Tuning an antibody against a Haemophilus ANR regulator

The target is an ANR family transcriptional regulator from Haemophilus parahaemolyticus, possibly a single domain of it: MQPLKNFTTLLESPEAYNARVRAVHLEKMAAREEKDKPRRHKLYTEAAELWEKAKALKQCADLMAYCERRKAYCLSTAALASK

The starting binder is an antibody Fv: VH: QVQLQQSDAELVKPGASVKISCKASGYSITFFDIHWVKQKPEQGLEWIGYIYPFDGDTKYNEKFKGKATLTADKSSSTAYMQLNSLTSEDSAVYFCKMDAKGYWGQGTTLTVSS VL: DIVMTQSQKFMSTSLGNRVSVTCKASQNIGPMLAWFQQKPGQSPKTLIYSASKRHSGVPDRFTGSGSGTDFTLTINNVQSEDLAEYFCQQEIIYPWTFGGGTKLEIK

Predicted structure:
Amino acid sequence: MQPLKNFTTLLESPEAYNARVRAVHLEKMAAREEKDKPRRHKLYTEAAELWEKAKALKQCADLMAYCERRKAYCLSTAALASK
Amino acid sequence: QVQLQQSDAELVKPGASVKISCKASGYSITFFDIHWVKQKPEQGLEWIGYIYPFDGDTKYNEKFKGKATLTADKSSSTAYMQLNSLTSEDSAVYFCKMDAKGYWGQGTTLTVSS
Amino acid sequence: DIVMTQSQKFMSTSLGNRVSVTCKASQNIGPMLAWFQQKPGQSPKTLIYSASKRHSGVPDRFTGSGSGTDFTLTINNVQSEDLAEYFCQQEIIYPWTFGGGTKLEIK
Repeated sequence: MQPLKNFTTLLESPEAYNARVRAVHLEKMAAREEKDKPRRHKLYTEAAELWEKAKALKQCADLMAYCERRKAYCLSTAALASK
Repeated sequence: QVQLQQSDAELVKPGASVKISCKASGYSITFFDIHWVKQKPEQGLEWIGYIYPFDGDTKYNEKFKGKATLTADKSSSTAYMQLNSLTSEDSAVYFCKMDAKGYWGQGTTLTVSS
Repeated sequence: DIVMTQSQKFMSTSLGNRVSVTCKASQNIGPMLAWFQQKPGQSPKTLIYSASKRHSGVPDRFTGSGSGTDFTLTINNVQSEDLAEYFCQQEIIYPWTFGGGTKLEIK
């Protein structure tokens, strides 16, 4: 497993990269889900789990902070939108 | 060292357009949201919108729809904001910010003057 | 749009003192608030994200607190380099919005 190349301050394994990219795509799906609130909540919750996975894969400090912030965004947005 | 480098200050006439660039050094911007912010003296900071360079997805503050157009070039790791139909109200400092960093670009001053 | 209110536009203090900058959101934003520092002639710098998390490299004397609608940035042991304007921003409901700023003077 190789980290992404060409970034002196962002070291990211392929597994962490894939989790992060998928988390972003789930967030976009959730943002577009305007009618089905339970599905919107589920999508944000799943995205939050992927952000935690990406954080836990021992990335650099800047990327770990970013993953933590995105997780908090997903959980907070899910809470505000859910019943 | 990593930073967002913005294009130089612009002095332009009303009605013109301008394109401000924001280049990331040391990072690929492909999978990070790039946000744009306007700052006027005495009026504070306004969020313009973001772009997600991977697929070009954008979100705009409604106030700036039609005024601002956000684009990105993944291969050069550069984001762009075009401002159209400029008026004196568009005179401001414009910042970019990459979502993965708490670090802002240095700002680009736009002056719209007759 | 969510209105972010910083009721004090100017604050003055002495070296070593504690100051608190307040920010109120017009509706519940959970913990999704950031604090920025902007020194004269410079771009903003992120101090706090998610209401209470210090960004990398930010001194311990900066602390953030609050959730929901009422938020505080506390600067302990104020230093001369803390001369700046401080802004809050909510980062959950689009459009993302900023407070009007609080200028800190050090006397």

Binder residues carry H: or L: for the heavy or light chain, and target residues have no prefix. Numbering runs sequentially along each chain, not by an antibody scheme. Every structure and binding outcome here is a computed estimate, not a measurement.

The site is mostly helical. At the start, heavy-chain aromatics cover Leu10 and a stretch from Tyr17 to Lys28, while the third heavy loop meets Asp62, Tyr66, Arg69 and Arg70. The light chain lies along Glu68 to Leu80. Each mutant is built on the running best, initially this design.

What should we expect from H:tyrosine 52 to serine? Binding is likely impaired. The tyrosine, in the second heavy loop, rests against Val24 and Lys28, whereas serine holds no steady contact. H:Phe31 also loses Tyr17 and its backbone hydrogen bond to Arg20, though it finds Glu12 and Leu63. Serine is probably too short to cover this patch.

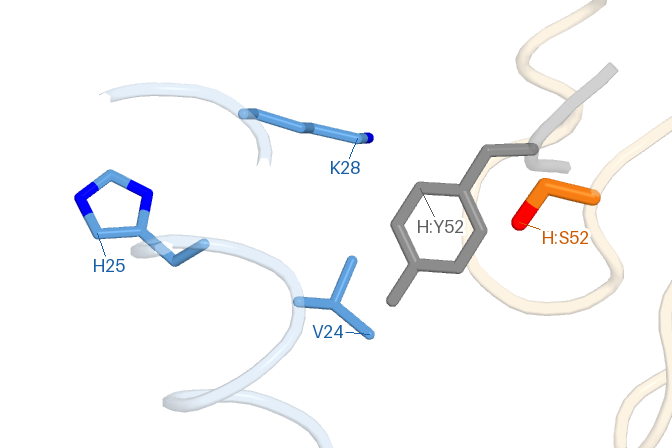
H:tyrosine 52 to serine beside Val24, His25 and Lys28, with the old side chain gray, the new one orange and the target's residues blue. These views use one predicted model apiece and draw its polar contacts as dashes; the discussion ignores those that don't recur across predictions.

Would L:methionine 32 to isoleucine, L:tyrosine 49 to glutamate and L:isoleucine 92 to aspartate be worth keeping? No, predicted binding declines sharply, and no reliable pose emerges. The original residues cover the helix from Glu68 to Leu80. Putting acids beside Glu68 and greasy Leu80 could be costly, but the edits cannot be judged separately.

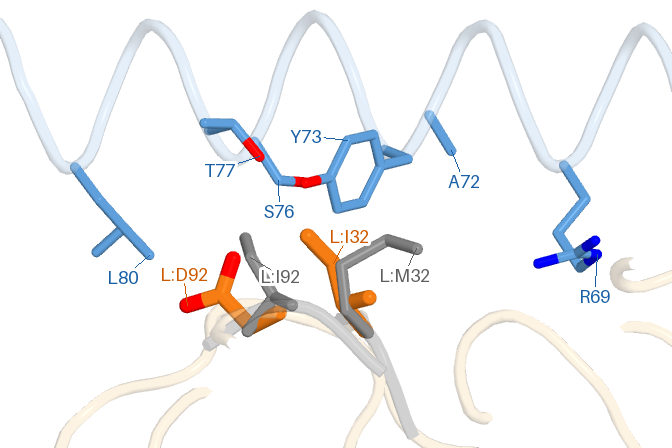
L:isoleucine 92 to aspartate and L:methionine 32 to isoleucine, overlaid on the earlier pose near Ala72, Tyr73, Ser76 and Leu80.

Would H:aspartate 99 to glutamine hurt how the binder sticks? No, it likely has no real effect. This third-loop residue gives up salt bridges to Arg69 and Arg70, but keeps Tyr66 and its backbone hydrogen bond to Arg69. As the pose shifts, H:Asp33 gains a hydrogen bond to Tyr66, which may compensate. The starting design stays.

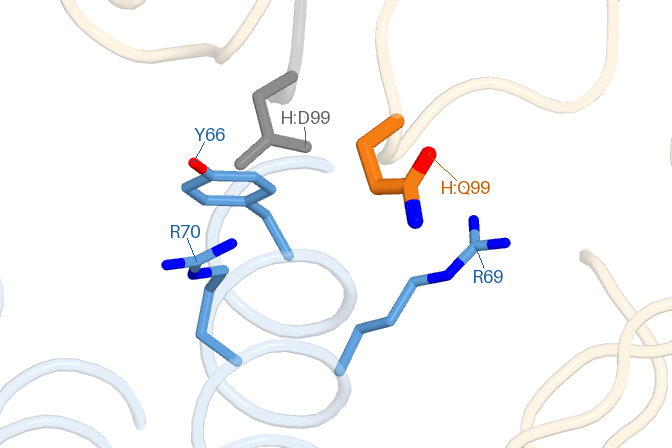
H:aspartate 99 to glutamine with Tyr66, Arg69 and Arg70.

Would swapping in H:aspartate 57 to glutamate, L:asparagine 28 to aspartate and L:tyrosine 94 to tryptophan improve our hit? No, the prediction is a setback. H:Asp57 pairs with Lys28 and Arg32, while the two light-chain residues only graze Leu80 and Tyr73. The mutant has no dependable pose, so contacts cannot explain the loss.

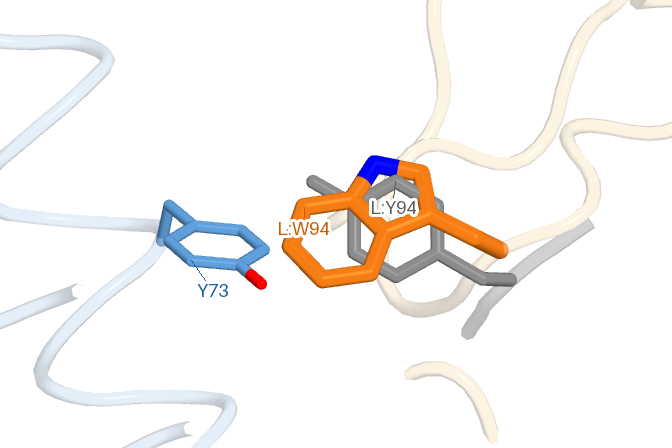
L:tyrosine 94 to tryptophan, overlaid on the earlier pose beside Tyr73.

Is binding stronger or weaker with L:methionine 32 to valine? Neither; it is modelled as about equal. Methionine reaches from the first light loop to Ala72, Tyr73 and Ser76. Valine keeps only Tyr73, while L:Tyr49 settles against Glu68. The extra reach seems dispensable here, though methionine stays in the running best.

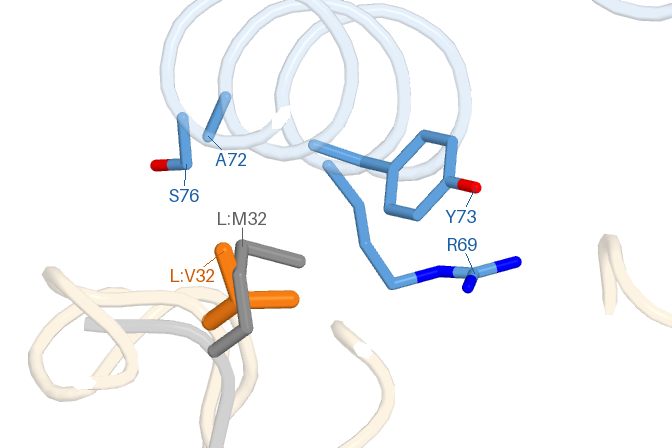
L:methionine 32 to valine facing Ala72, Tyr73 and Ser76.

What's the verdict on H:serine 28 to tyrosine? Unfavourable, with weaker predicted binding. The serine, in the first heavy loop, has no lasting contact, and tyrosine reaches Pro3 and Leu4 near the target's N-terminus. H:Phe31 and H:Phe54 gain contacts too. These additions don't explain the decline, but they show that more contact need not mean a better design.

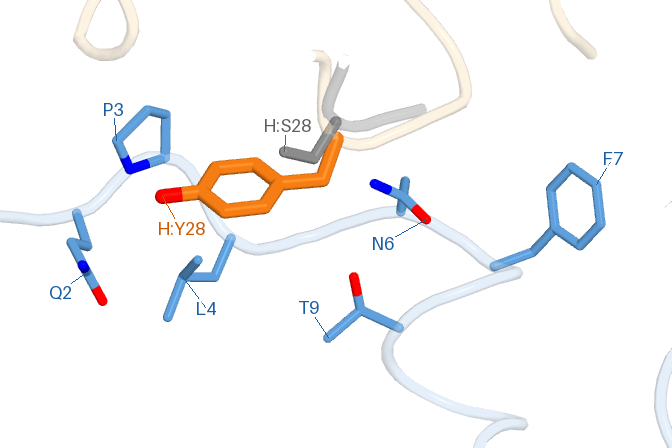
H:serine 28 to tyrosine near Pro3, Leu4 and Phe7.

How do H:phenylalanine 31 to tyrosine, H:phenylalanine 54 to histidine and L:lysine 53 to serine compare with the running best? Binding is likely comparable. H:Tyr31 keeps the old ring's contacts and adds a hydrogen bond to Tyr17, while L:Ser53 drops the salt bridge to Glu68. Position H:54 has no steady partner either way. Gain and loss may cancel, or both may be minor. None is carried forward.

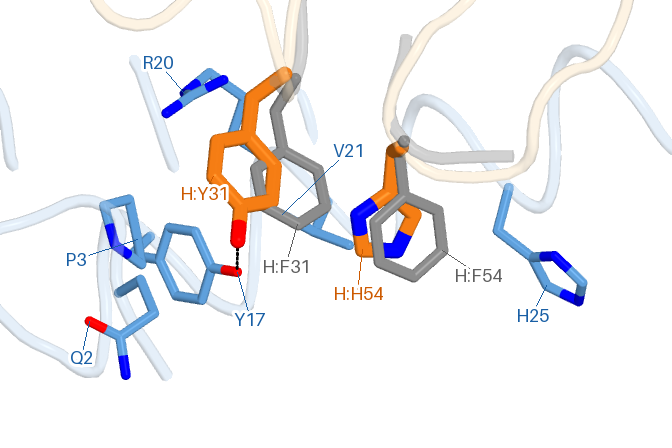
H:phenylalanine 31 to tyrosine and H:phenylalanine 54 to histidine around Tyr17, Arg20, Val21 and His25.

Are H:tyrosine 52 to leucine, L:serine 56 to glycine and L:tyrosine 94 to tryptophan worth adopting? No, computed binding falls steeply, with no trustworthy pose. The ring against Val24 and Lys28 is gone again, and the light-chain edits replace residues that merely brush Asp62 and Tyr73. Losing H:Tyr52 is a reasonable suspect, but L:Trp94 has now appeared in two poorly posed mutants.

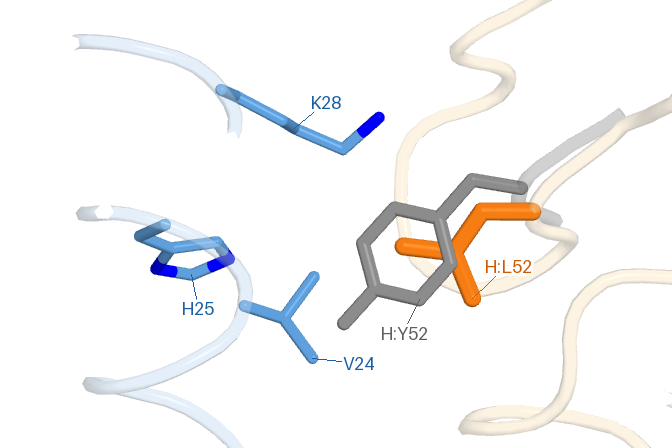
H:tyrosine 52 to leucine, overlaid on the earlier pose by Val24, His25 and Lys28.

Would H:glycine 102 to aspartate hurt binding? No, it should help a great deal, and this mutant becomes the running best. Neither residue touches the target steadily. Elsewhere, H:Phe31 and H:Tyr52 engage His25, H:Tyr27 trades Leu10 for Phe7, and H:Phe31 loses its hydrogen bond to Arg20. Aspartate may restrain the third heavy loop or complement nearby Arg69, but direct contacts don't account for the gain.

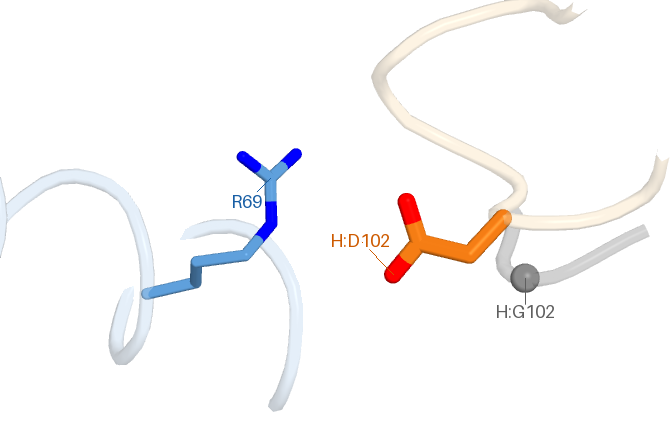
H:glycine 102 to aspartate near Arg69.

Would switching to H:tyrosine 52 to serine with L:lysine 53 to histidine be an improvement? No, it is a large predicted setback. Serine abandons Val24, Lys28 and the hydrogen bond to His25, and histidine loses the Glu68 salt bridge. The pose moves, taking H:Phe31 off Val21 and His25. The heavy-chain edit probably contributes, since it was harmful alone.

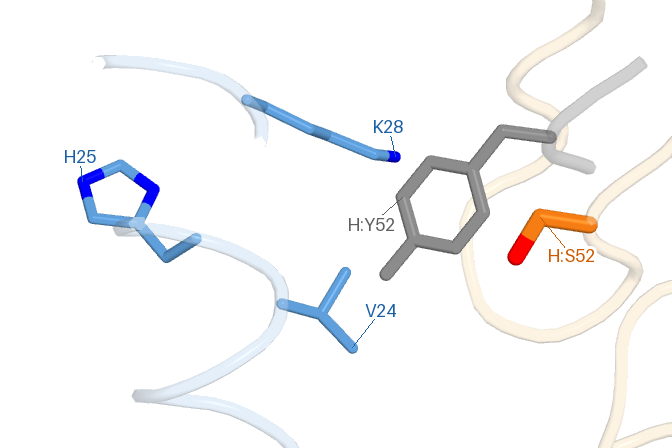
H:tyrosine 52 to serine against Val24, His25 and Lys28.

Stronger or weaker with H:phenylalanine 54 to tyrosine, H:aspartate 99 to glutamate and H:lysine 101 to leucine? Stronger, by prediction, and all three join the running best. H:Leu101 exchanges a salt bridge with Asp62 for packing against Leu10, Asp62 and Tyr66. In the shifted pose, H:Tyr27 and H:Tyr103 also reach Leu10. H:Tyr54 stays on His25, and H:Glu99 keeps the Arg70 bridge but loses Arg69 and approaches the like-charged Glu27. Better burial of Leu10 is a plausible cause, though no edit is isolated.

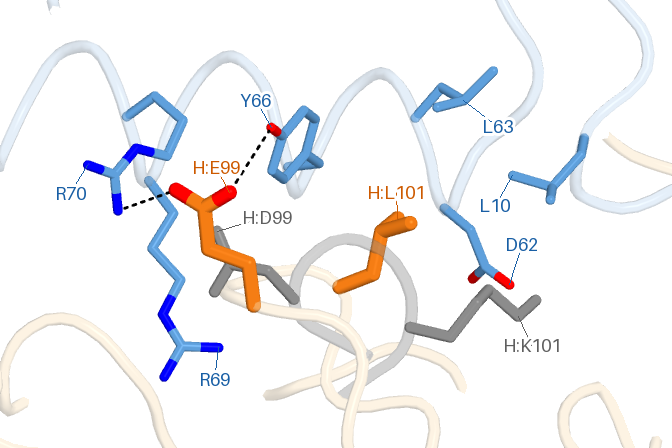
H:aspartate 99 to glutamate and H:lysine 101 to leucine among Leu10, Asp62, Tyr66, Arg69 and Arg70.

What's the verdict on H:aspartate 33 to glutamate, H:leucine 101 to isoleucine and H:tyrosine 103 to tryptophan? Very unfavourable, with much weaker modelled binding. The pose changes and H:Glu33 loses the Lys28 salt bridge. H:Ile101 retains only Asp62, while H:Trp103 gives up Leu10 and the hydrogen bond to Asp62. Each swap keeps its chemical class, which suggests that shape matters here.

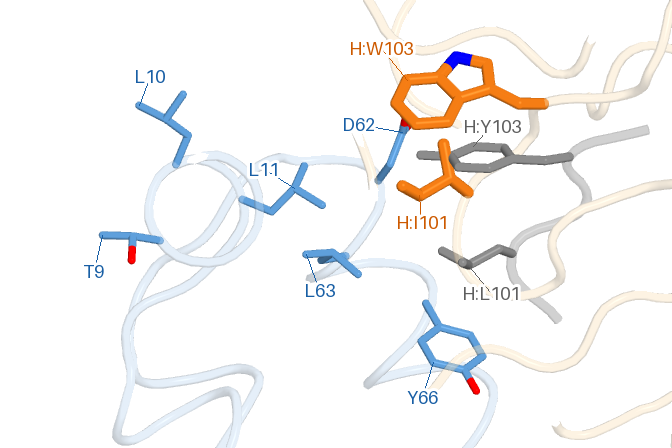
H:leucine 101 to isoleucine and H:tyrosine 103 to tryptophan near Leu10, Asp62 and Tyr66.

What is expected of H:phenylalanine 32 to tryptophan with L:glutamate 91 to aspartate? Binding is likely to be badly impaired. Tryptophan keeps Arg20 but leaves Tyr66 for Thr8 and Leu63, and the binder shifts, with H:Tyr27 losing Leu10. L:Asp91 still bridges to Arg69. That points tentatively to the larger ring fitting poorly between the helices.

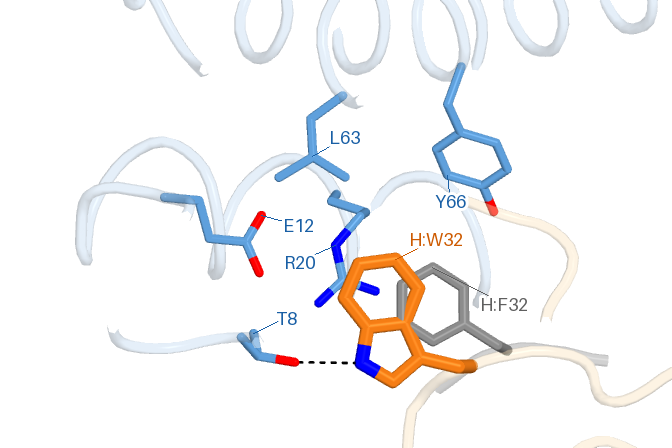
H:phenylalanine 32 to tryptophan amid Thr8, Arg20, Leu63 and Tyr66.

Would H:tyrosine 54 to histidine, L:tyrosine 49 to isoleucine and L:isoleucine 92 to methionine earn their place? No, binding is expected to decline. H:His54 hardly reaches His25, and L:Met92 loses Thr77, although the framework residue L:Ile49 preserves packing on Ala65 and Arg69. The pose also moves H:Phe32 off Tyr66. Several small losses may be adding up.

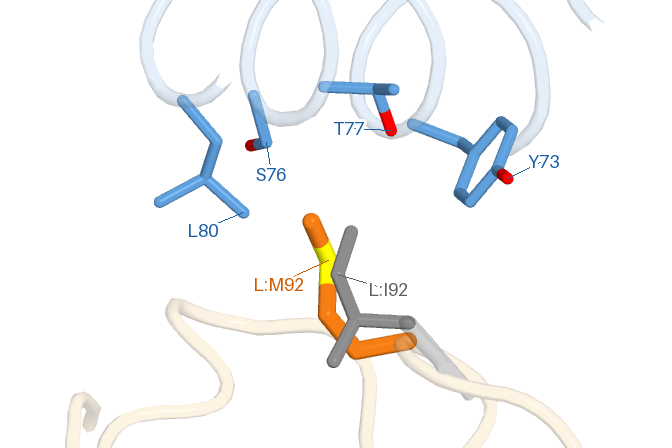
L:isoleucine 92 to methionine along Tyr73, Ser76, Thr77 and Leu80.

Would H:isoleucine 29 to leucine and H:alanine 100 to serine hurt? No, they should help, and both enter the running best. H:Ser100 still lies against Tyr66 and Arg69, with a hydrogen bond to Arg70 replacing a backbone one to Arg69. A small hydroxyl plausibly suits this arginine-rich spot. Position H:29 makes no steady contact before or after, but could contribute by shaping its loop.

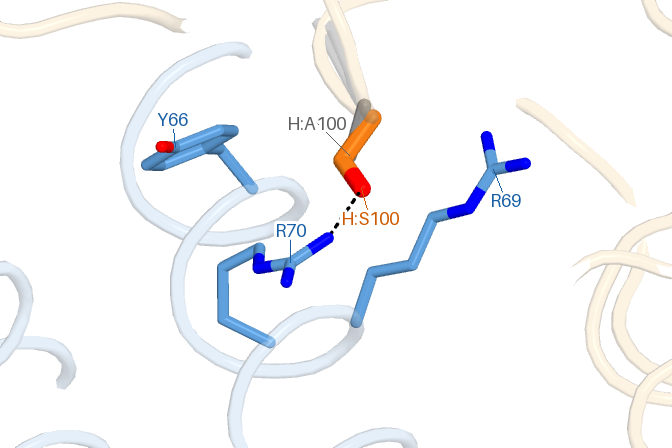
H:alanine 100 to serine beside Tyr66, Arg69 and Arg70.

Would trading up or down follow from H:phenylalanine 32 to tyrosine, H:tyrosine 54 to phenylalanine and L:methionine 32 to valine? Down, in a large predicted setback. H:Tyr32 loses Leu10 and Leu63, and H:Tyr27 and H:Leu101 leave Leu10 as well. H:Phe54 keeps His25, while L:Val32 holds only Tyr73, a change tolerated earlier. The likeliest reading is that a hydroxyl at H:32 disturbs the greasy cluster.

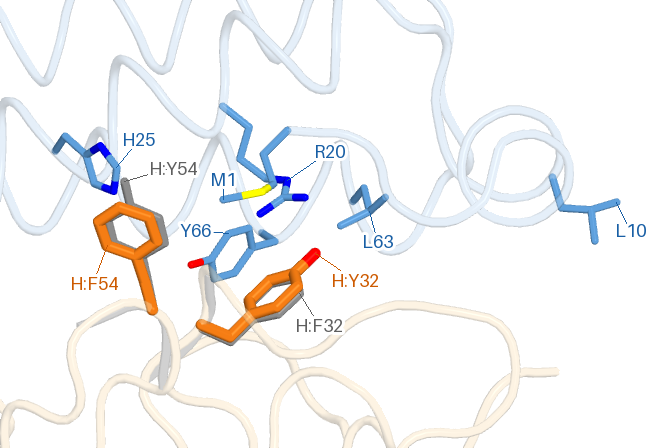
H:phenylalanine 32 to tyrosine and H:tyrosine 54 to phenylalanine with Leu10, His25, Leu63 and Tyr66.

Stronger or weaker with H:glycine 26 to phenylalanine, H:tyrosine 103 to isoleucine and L:methionine 32 to tryptophan? Much weaker, as computed. H:Phe26 finds no stable partner where glycine skimmed Phe7 and Thr8, and H:Ile103 loses Asp62, hydrogen bond included. L:Trp32 keeps methionine's contacts. With the pose shifting and H:Phe32 leaving Tyr66, the heavy-chain edits seem the more probable cause.

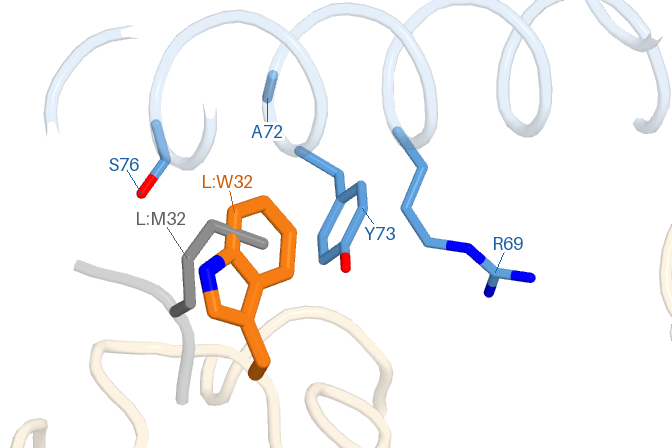
L:methionine 32 to tryptophan by Ala72, Tyr73 and Ser76.

What's the verdict on L:glycine 30 to histidine and L:isoleucine 92 to threonine? Unfavourable; predicted binding weakens. Isoleucine, in the third light loop, sits against Tyr73, Ser76, Thr77 and Leu80, whereas the smaller, more polar threonine only skims Tyr73 and Leu80. Histidine adds just a glancing touch on Ser76, and H:Tyr27 and H:Leu101 lose Leu10. Thinner hydrophobic cover may be responsible.

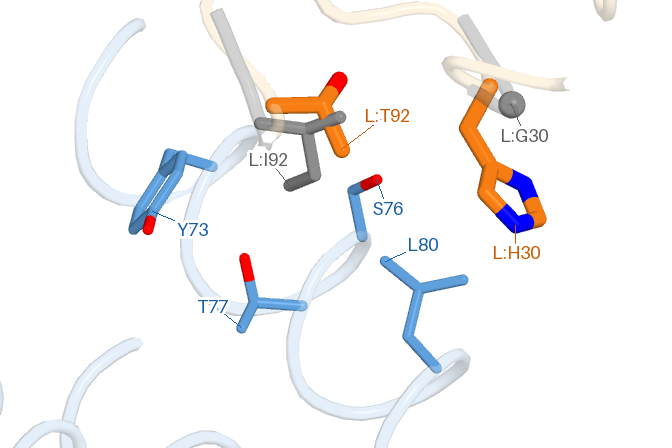
L:isoleucine 92 to threonine and L:glycine 30 to histidine near Tyr73, Ser76, Thr77 and Leu80.

The overall best carries H:Leu29, H:Tyr54, H:Glu99, H:Ser100, H:Leu101 and H:Asp102, with the light chain unchanged. It has a confidently modelled interface and is predicted to bind far better than the start: VH: QVQLQQSDAELVKPGASVKISCKASGYSLTFFDIHWVKQKPEQGLEWIGYIYPYDGDTKYNEKFKGKATLTADKSSSTAYMQLNSLTSEDSAVYFCKMESLDYWGQGTTLTVSS VL: DIVMTQSQKFMSTSLGNRVSVTCKASQNIGPMLAWFQQKPGQSPKTLIYSASKRHSGVPDRFTGSGSGTDFTLTINNVQSEDLAEYFCQQEIIYPWTFGGGTKLEIK

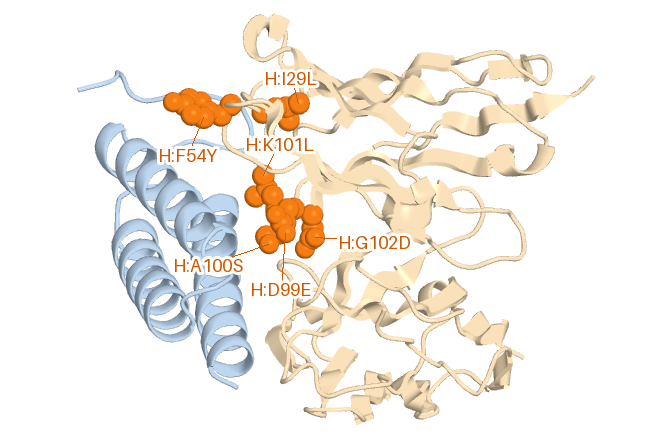
The whole final complex, with the target pale blue, the binder pale orange and side chains that differ from the start as orange spheres.

So what does this target want? The predictions favour well-fitted hydrophobic side chains around Leu10, Leu63 and Tyr66, supplied by H:Tyr27, H:Phe32 and H:Leu101, with H:Tyr103 hydrogen bonding to Asp62. They favour aromatics along Tyr17 to Lys28, where H:Phe31, H:Tyr52 and H:Tyr54 lie, and the hydrophobic H:Ile92 counterpart is not needed, because the light chain's L:Ile92 covers Tyr73 to Leu80.

The basic residues are met by acids. In the final model H:Asp33 pairs with Lys28, H:Asp55 and H:Asp57 with Arg32, H:Glu99 with Arg70, and L:Glu91 and H:Asp102 with Arg69. Aspartate at H:102 is the one edit predicted to help on its own. Not every salt bridge appears essential, since those of H:99 and L:53 could be removed early on at little computed cost.

The predictions argue against shrinking H:Tyr52 or placing tyrosine at H:28. With less certainty, because these edits came in groups, they also discourage enlarging H:Phe32, replacing H:Tyr103, making L:92 polar and putting tryptophan at L:94.